# A minibinder against the WbuC family cupin fold metalloprotein from Alistipes

The binder covers a surface made mostly of loops on the WbuC family cupin fold metalloprotein from Alistipes. Prolines and other nonpolar side chains lie there alongside arginines, histidines, threonines and exposed backbone, with a strand and a helix also contributing.

Target sequence: MSVEPKVEFIDDHLMAEVASQAREAARLRINYNFHRTTDEPVNRLLNAMNRGSYLPVHRHLSPDRCESSIVLRGRVGLTIYDDSGRVVGRRVVGPDCECCGFDIEAGVWHGLVVLEDDTVLFEVKQGPYAPITPDNLAPWTPAVDDKPRVEAFIKELEQSFEQI

The starting design is a helical minibinder of 92 residues, which meets this surface mainly through its first two helices and the loop between them.

Starting sequence: STEKEKLKIKTISALRNVFAEQPDENMSQEEMELLVFSLMEEAAKVTGDLDDIQEILENIFKQILDEKQYKKHKKVLKKLRPKMEKKMKAEQ

In silico complex, binder last:
């Protein structure tokens, strides 16, 4: 059955398709956007991710952007940091976990580690679309081209969630 | 100067990390243009040479993206070059 372009369904077929694209992506993650233009006030997307994907620790300021996420499949570890880089919160998030989603205010330092392959998040973000800037990268996040440091960082995060 | 060189290296590293966080092949053309221009603006803070800006960003794209996405981003960079040139001249 075909549905008009005005309604899209988040079903098993779509999630499998985006997860398959993420497995082939160089960054081991990929977005599927529901919003059609950059000036929309509400951006909605699927984010498919695999273990080993590196998501630099960041925040959203100037412009200030909040965001919400629900984990539809798989599992992620969410780490919240203060301005000095100290961990002030950790949570395993997934549909079969005590916690299935999170809501993050503008300016909060956060990081994700993917704990399961074929993880799919539904994300809602404030628009209009605004690219992240260098001031929104955490000073403690590894440089993406420092592969040994990135690998160690991902492993440290994975291990920190094994005891939760 | 040495201080200027250190700032440029730090900026390139930060730009690489910023780009690594951004969406990939499913970006709309409009999103891609906004992202690439934002990167050009940040690079312009540490070089007044438009050819140098282009080289910096092409190298970052090549390191992070697959061949298909690299070609797309290069096209966008080329398209945006006149806009960046106009902005840089207005800021002299």
């Amino acid at each position: 059955m075909s549905v008009e372009p005005k309604v899209e369904f988040i079903d098993d077929h779509l999630m499998a398709e985006v997860a398959s694209q993420a497995r082939e992506a160089a960054r081991l993650r990929i977005n599927y956007n529901f919003h059609r233009t950059t000036d929309e006030p509400v951006n909605r997307l699927l984010n498919a991710m695999n273990r080993g994907s590196y998501l630099p620790v960041h925040r959203h300021l100037s412009p200030d952007r909040c965001e919400s996420s629900i984990v539809l499949r798989g599992r992620v570890g969410l780490t919240i940091y203060d301005d000095s880089g100290r961990v002030v919160g950790r949570r395993v998030v997934g549909p079969d976990c005590e916690c299935c989603g999170f809501d993050i205010e503008a300016g909060v330092w956060h990081g994700l580690v993917v704990l399961e392959d074929d993880t799919v998040l539904f994300e809602v973000k404030q628009g209009p679309y605004a690219p992240i800037t260098p001031d929104n990268l955490a000073p403690w996040t590894p440089a993406v081209d420092d592969k040994p440091r990135v690998e160690a960082f991902i492993k440290e995060l994975e291990q920190s969630f094994e005891q939760i | 100067s040495t201080e200027k060189e250190k700032l440029k290296i730090k900026t390139i590293s930060a730009l690489r990390n910023v780009f690594a966080e951004q969406p990939d092949e499913n970006m709309s053309q409009e999103e891609m243009e906004l992202l690439v221009f934002s990167l050009m603006e940040e690079a312009a803070k540490v070089t007044g040479d438009l050819d140098d800006i282009q080289e910096i960003l092409e190298n970052i794209f090549k390191q992070i993206l697959d061949e298909k996405q690299y070609k797309k981003h290069k096209k966008v960079l080329k398209k945006l070059r006149p806009k960046m040139e106009k902005k840089m001249k207005a800021e002299q």

All structures and binding outcomes here are computed, and none is measured. Each trial makes a mutation in the incumbent, the best design so far, and is judged against it.

## Helix 2 beside target Thr38 and Tyr129

In trial 1, introducing alanine in place of Leu34 sharply decreases the binder's predicted affinity. The leucine rests against target Thr38 and Tyr129, and without it no reliable complex emerges. A methyl group is probably too small to cover that patch, though there are no trustworthy new contacts to inspect.

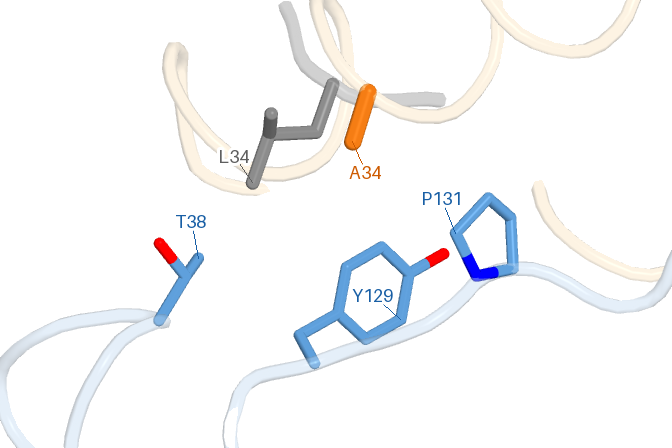
Alanine in place of binder Leu34, with the old side chain gray, the new one orange, and target Thr38, Tyr129 and Pro131 blue. These views use one predicted model apiece and draw its polar contacts as dashes; a bond that most other predictions lack is treated as absent in the text.

For trial 2, think of valine in place of Glu31 as a downgrade to predicted binding. Valine keeps the glutamate's packing against target Thr38 and Tyr129 but cannot make its hydrogen bonds to target Asn33 and His35. That polar loss is the likely cost.

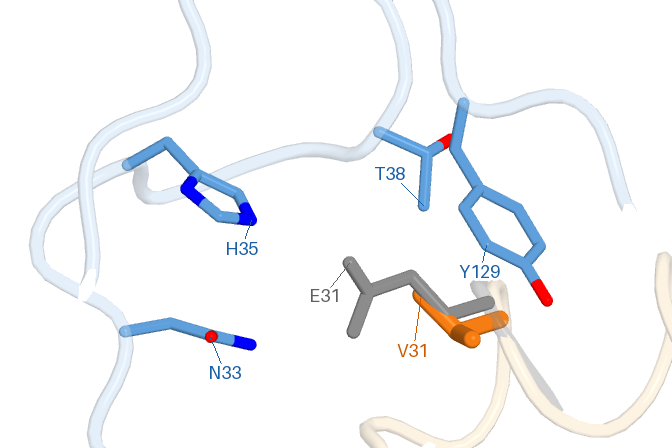
Valine in place of binder Glu31, with target Asn33, His35, Thr38 and Tyr129.

## Helix 1 along the target's proline-rich loop

According to the prediction in trial 3, alanine in place of Asn17 makes the binder far worse at holding the target. The asparagine touches target Leu137 and Ala143 and hydrogen bonds to the backbone of target Pro142 and Val144. The variant cannot be placed with confidence, suggesting that a short polar side chain here helps locate helix 1.

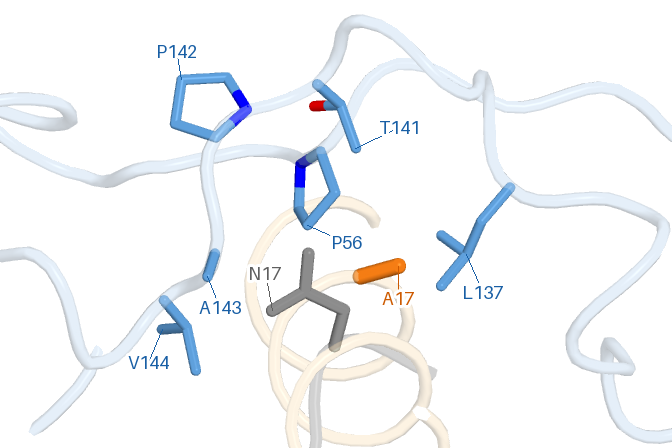
Alanine in place of binder Asn17, overlaid on the incumbent's pose near target Leu137, Pro142, Ala143 and Val144.

Trial 4 introduces tryptophan in place of Val18, and modelled affinity falls steeply. The valine nestles among target Ile132, Thr133, Pro134 and Leu137, whereas the variant has no dependable bound arrangement. The indole ring is presumably too bulky for this space.

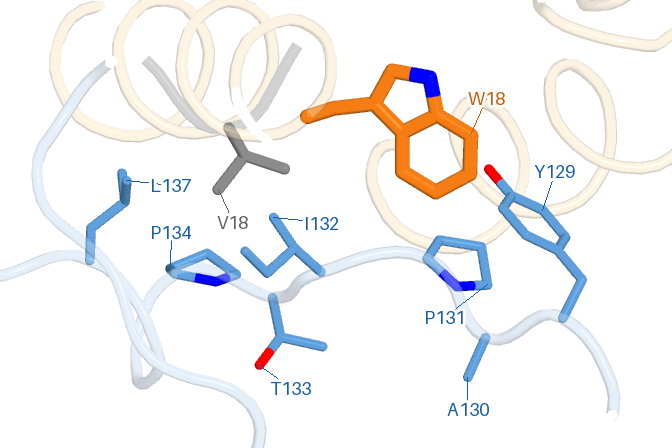
Tryptophan in place of binder Val18, overlaid on the incumbent's pose near target Ile132, Thr133, Pro134 and Leu137.

## Polar side chains on helix 2

Think of valine in place of Glu30, in trial 5, as a large downgrade to computed binding. The glutamate lies against target Thr38 and hydrogen bonds to its side chain and backbone. Valine's side chain can accept no such bonds, which may be why the prediction finds no convincing complex.

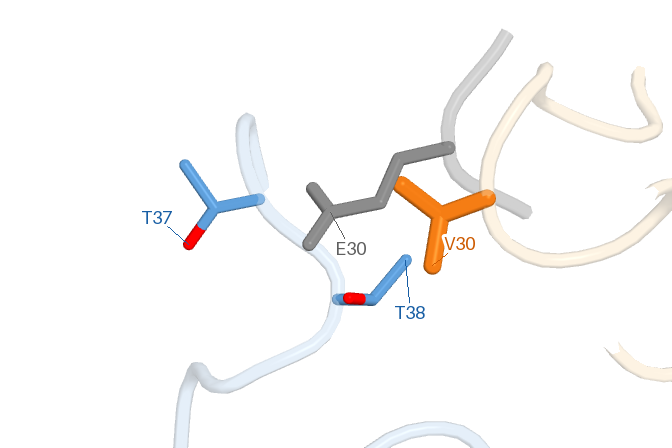
Valine in place of binder Glu30, overlaid on the incumbent's pose near target Thr37 and Thr38.

In trial 6, asparagine in place of binder Ser38 is predicted to make the design much worse at holding the target. The serine sits against target Pro131, while the variant's placement is uncertain. A longer amide side chain may fit poorly so close to the proline ring.

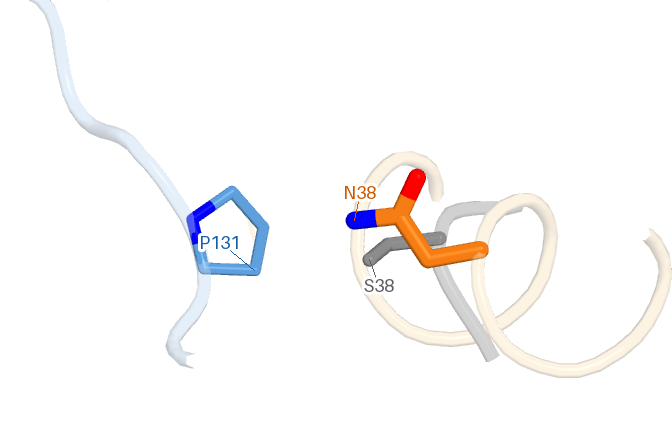
Asparagine in place of binder Ser38, overlaid on the incumbent's pose near target Pro131.

## The end of helix 1

Introducing methionine in place of Gln22 in trial 7 leaves predicted affinity about unchanged. The glutamine hydrogen bonds to target Tyr129 and, through its own backbone, to target Arg27. Methionine gives up those bonds, keeps the contact with target Ile132 and packs against target Tyr129 and Pro131, while binder Asn17 parts from target Leu137. Nonpolar contact seems to offset the losses, and the starting design remains the incumbent.

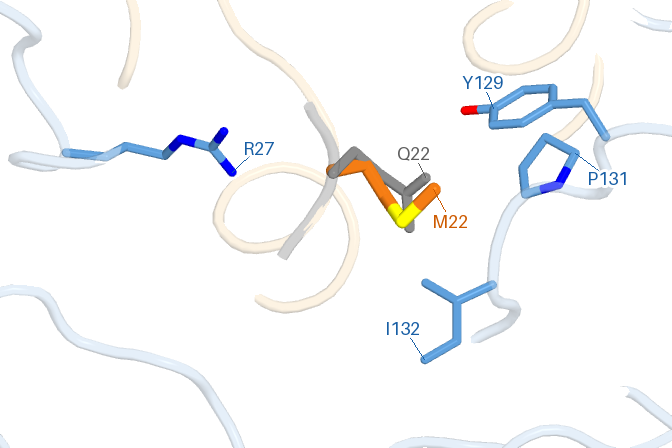
Methionine in place of binder Gln22, with target Arg27, Tyr129, Pro131 and Ile132.

For trial 8, think of leucine in place of Glu21 as an upgrade to predicted binding. The glutamate contacts target Pro56 and His58 and hydrogen bonds to the histidine. Leucine loses that bond but keeps the packing and extends it to target Leu55 and Ile132, and binder Asn17 now reaches target Pro56. This largely nonpolar patch probably suits a hydrocarbon better than a charge, which is costly to remove from water. The variant becomes the incumbent.

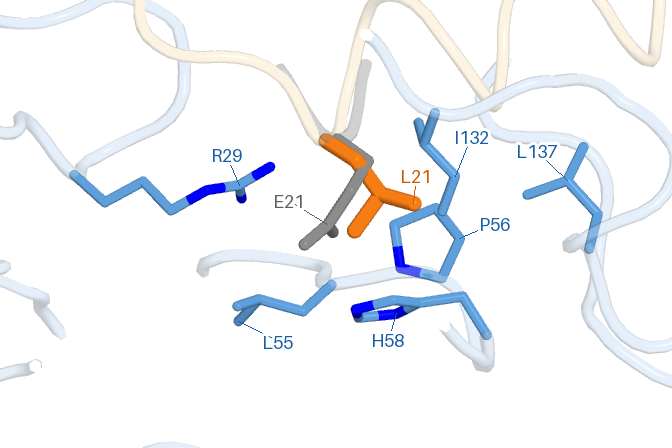
Leucine in place of binder Glu21, with target Leu55, Pro56, His58 and Ile132.

According to the prediction in trial 9, isoleucine in place of Leu21 makes the binder no better or worse at holding the target. Packing against target Pro56, His58 and Ile132 persists, target Leu55 drops out, and the binder's backbone gains a hydrogen bond to target Arg27. Nonpolar character appears to matter more than branching. Leucine stays.

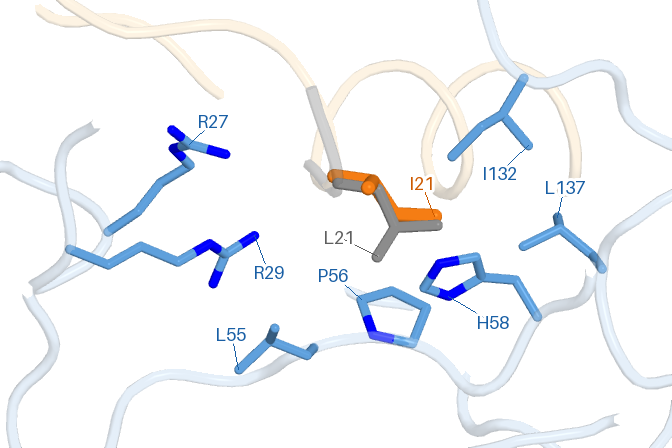
Isoleucine in place of binder Leu21, with target Arg27, Leu55, Pro56, His58 and Ile132.

## Target Pro134 through Val144

Trial 10 introduces glutamine in place of Glu42 on helix 2, with little change in computed affinity. Either side chain leans on target Pro134, so the charge seems dispensable. The incumbent keeps glutamate.

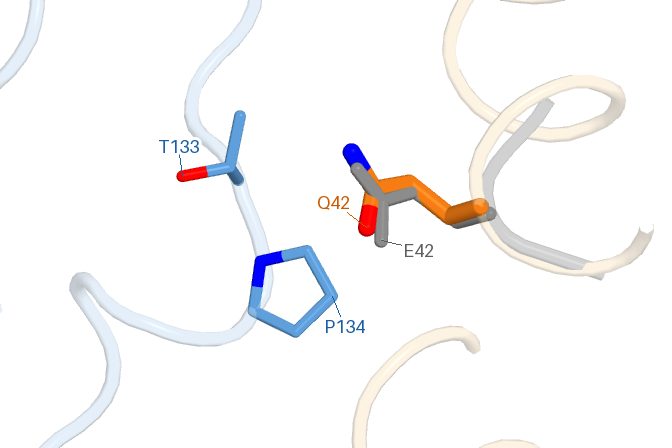
Glutamine in place of binder Glu42, with target Thr133 and Pro134.

Think of aspartate in place of Asn17, in trial 11, as neutral for modelled binding. Aspartate still touches target Leu137 and Ala143 and bonds to the backbone of target Val144, but loses the bond to target Pro142 and the contact with target Pro56. Read alongside the alanine result, this suggests that a short hydrogen bond acceptor is enough. Asparagine is retained.

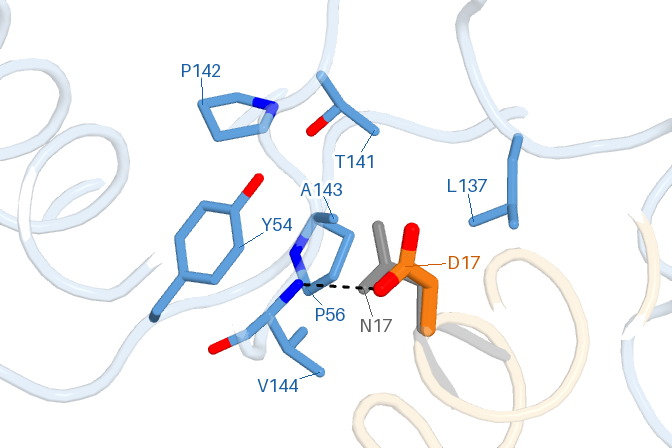
Aspartate in place of binder Asn17, with target Pro56, Leu137, Pro142, Ala143 and Val144.

## The binder loop at target Arg27

In trial 12, alanine in place of Pro23 is predicted to make the binder better at holding the target. The incumbent's proline only grazes target Arg27, whereas the alanine's backbone hydrogen bonds to it. Binder Glu25 also gains a bond to the backbone of target Ala26, although binder Asn17 and Leu21 lose contact with target Pro56 and Leu55, respectively. Removing the proline ring may let the loop settle more favorably. Ala23 joins Leu21 in the incumbent.

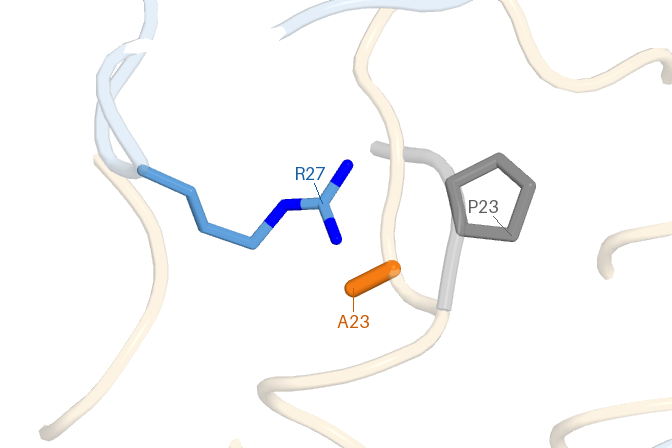
Alanine in place of binder Pro23 beside target Arg27, with the previous binder overlaid on the new pose.

## The faces of helices 1 and 2

Introducing alanine in place of Val18 in trial 13 leaves expected affinity about the same. Alanine keeps target Leu137 but no longer reaches target Ile132, Thr133 or Pro134, and binder Asn17 stops packing against target Val144. New contacts from binder Leu15 to target Pro134 and binder Glu42 to target Thr133 may compensate. Valine stays, though the site seems to tolerate shrinking better than added bulk.

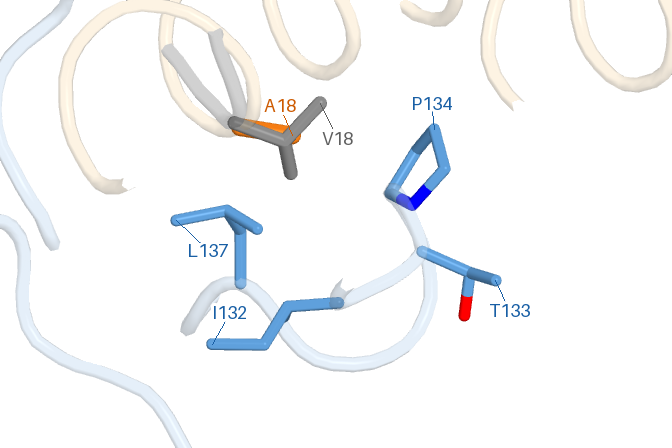
Alanine in place of binder Val18, with target Ile132, Thr133, Pro134 and Leu137.

For trial 14, think of threonine in place of binder Ser38 as neutral for predicted binding. Both meet target Pro131, and added contacts from binder Leu35 to that proline and binder Glu42 to target Thr133 bring no clear benefit. A compact hydroxyl side chain apparently fits where asparagine does not. Serine is kept.

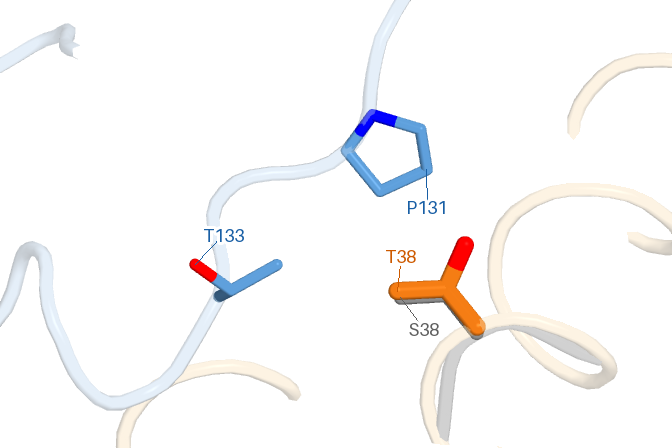
Threonine in place of binder Ser38, with target Pro131 and Thr133.

According to the prediction in trial 15, alanine in place of Ser13 neither tightens nor loosens the binder's hold. This helix 1 serine merely brushes target Ala143, and alanine makes no consistent contact, so the position looks peripheral. The incumbent stands.

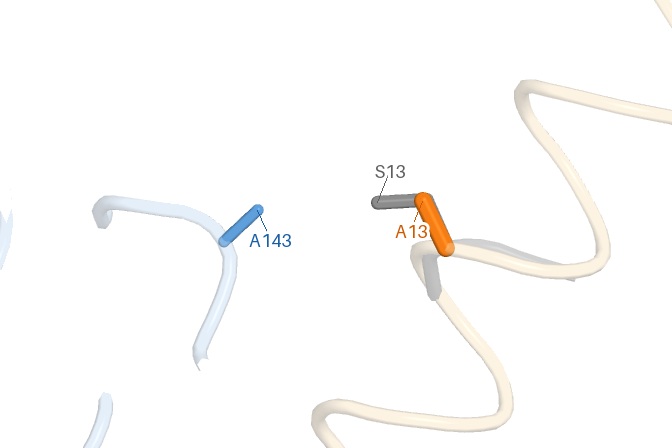
Alanine in place of binder Ser13, with target Ala143.

Trial 16 introduces tryptophan in place of Leu34, leaving modelled affinity roughly level. Tryptophan preserves the packing against target Thr38 and Tyr129, adds a hydrogen bond to that threonine and reaches target Pro131. Given the alanine result, the position seems to need bulk, with leucine already supplying enough. The mutation is not carried forward.

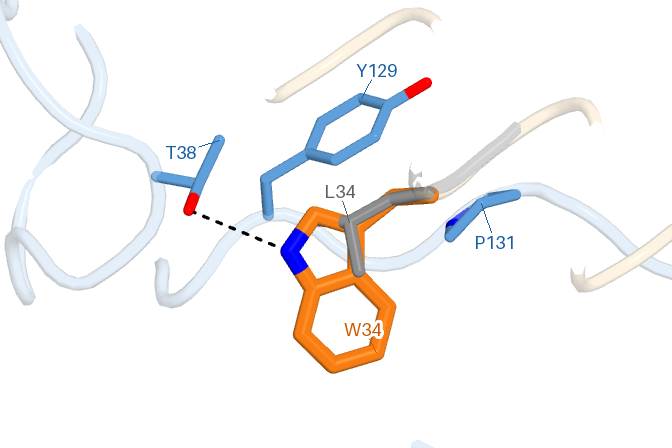
Tryptophan in place of binder Leu34, with target Thr38, Tyr129 and Pro131.

## The binder loop along the target strand

Think of asparagine in place of Asp24, in trial 17, as neutral for computed binding. The salt bridge to target Arg27 and the contact with target Ile30 disappear, while packing against target Asn31 and the bond to its backbone survive. Binder Ala23 now rests against target Arg27, and binder Val18 loses target Pro134. The contacts do not clearly explain why losing the salt bridge costs so little. Aspartate remains.

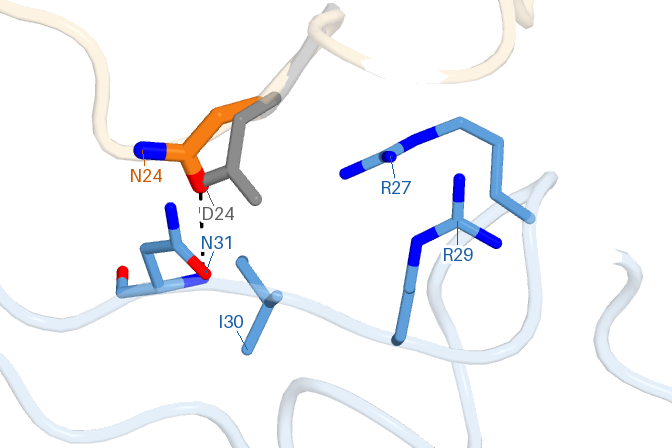
Asparagine in place of binder Asp24, with target Arg27, Arg29, Ile30 and Asn31.

## The whole interface

The best design overall carries leucine in place of Glu21 and alanine in place of Pro23. Its predicted binding is far better than that of the starting design, and its interface is modelled with confidence.

Final sequence: STEKEKLKIKTISALRNVFALQADENMSQEEMELLVFSLMEEAAKVTGDLDDIQEILENIFKQILDEKQYKKHKKVLKKLRPKMEKKMKAEQ

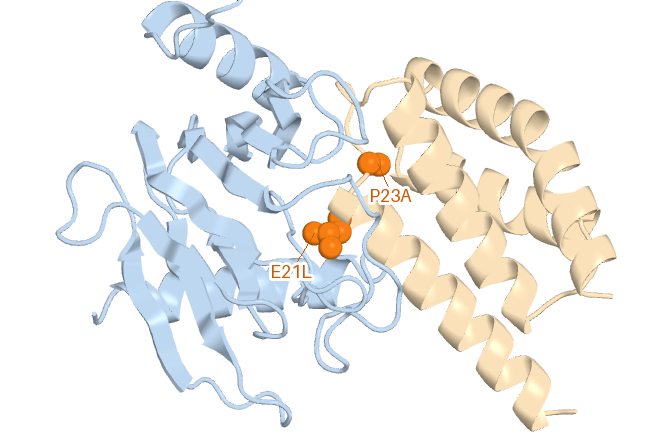
The final complex, with the target pale blue, the binder pale orange, and binder Leu21 and Ala23 as orange spheres.

On helix 1, the predictions favor a short hydrogen bond acceptor, asparagine or aspartate, at binder position 17, facing the backbone of target Val144. They favor valine or alanine at position 18, and leucine or isoleucine over glutamate at position 21, against target Pro56, His58 and Ile132. In the binder's loop, alanine is preferred to proline at position 23, beside target Arg27.

On helix 2, they favor keeping glutamate at positions 30 and 31, near target Thr38 and Asn33. Position 34 suits a substantial hydrophobic side chain over target Thr38 and Tyr129, and position 38 suits serine or threonine against target Pro131. Binder positions 13, 22, 24 and 42 each tolerate the one alternative tried.

The mutations the predictions disfavor, all tested on the starting design, are alanine at binder position 17 or 34, valine at 30 or 31, tryptophan at 18 and asparagine at 38.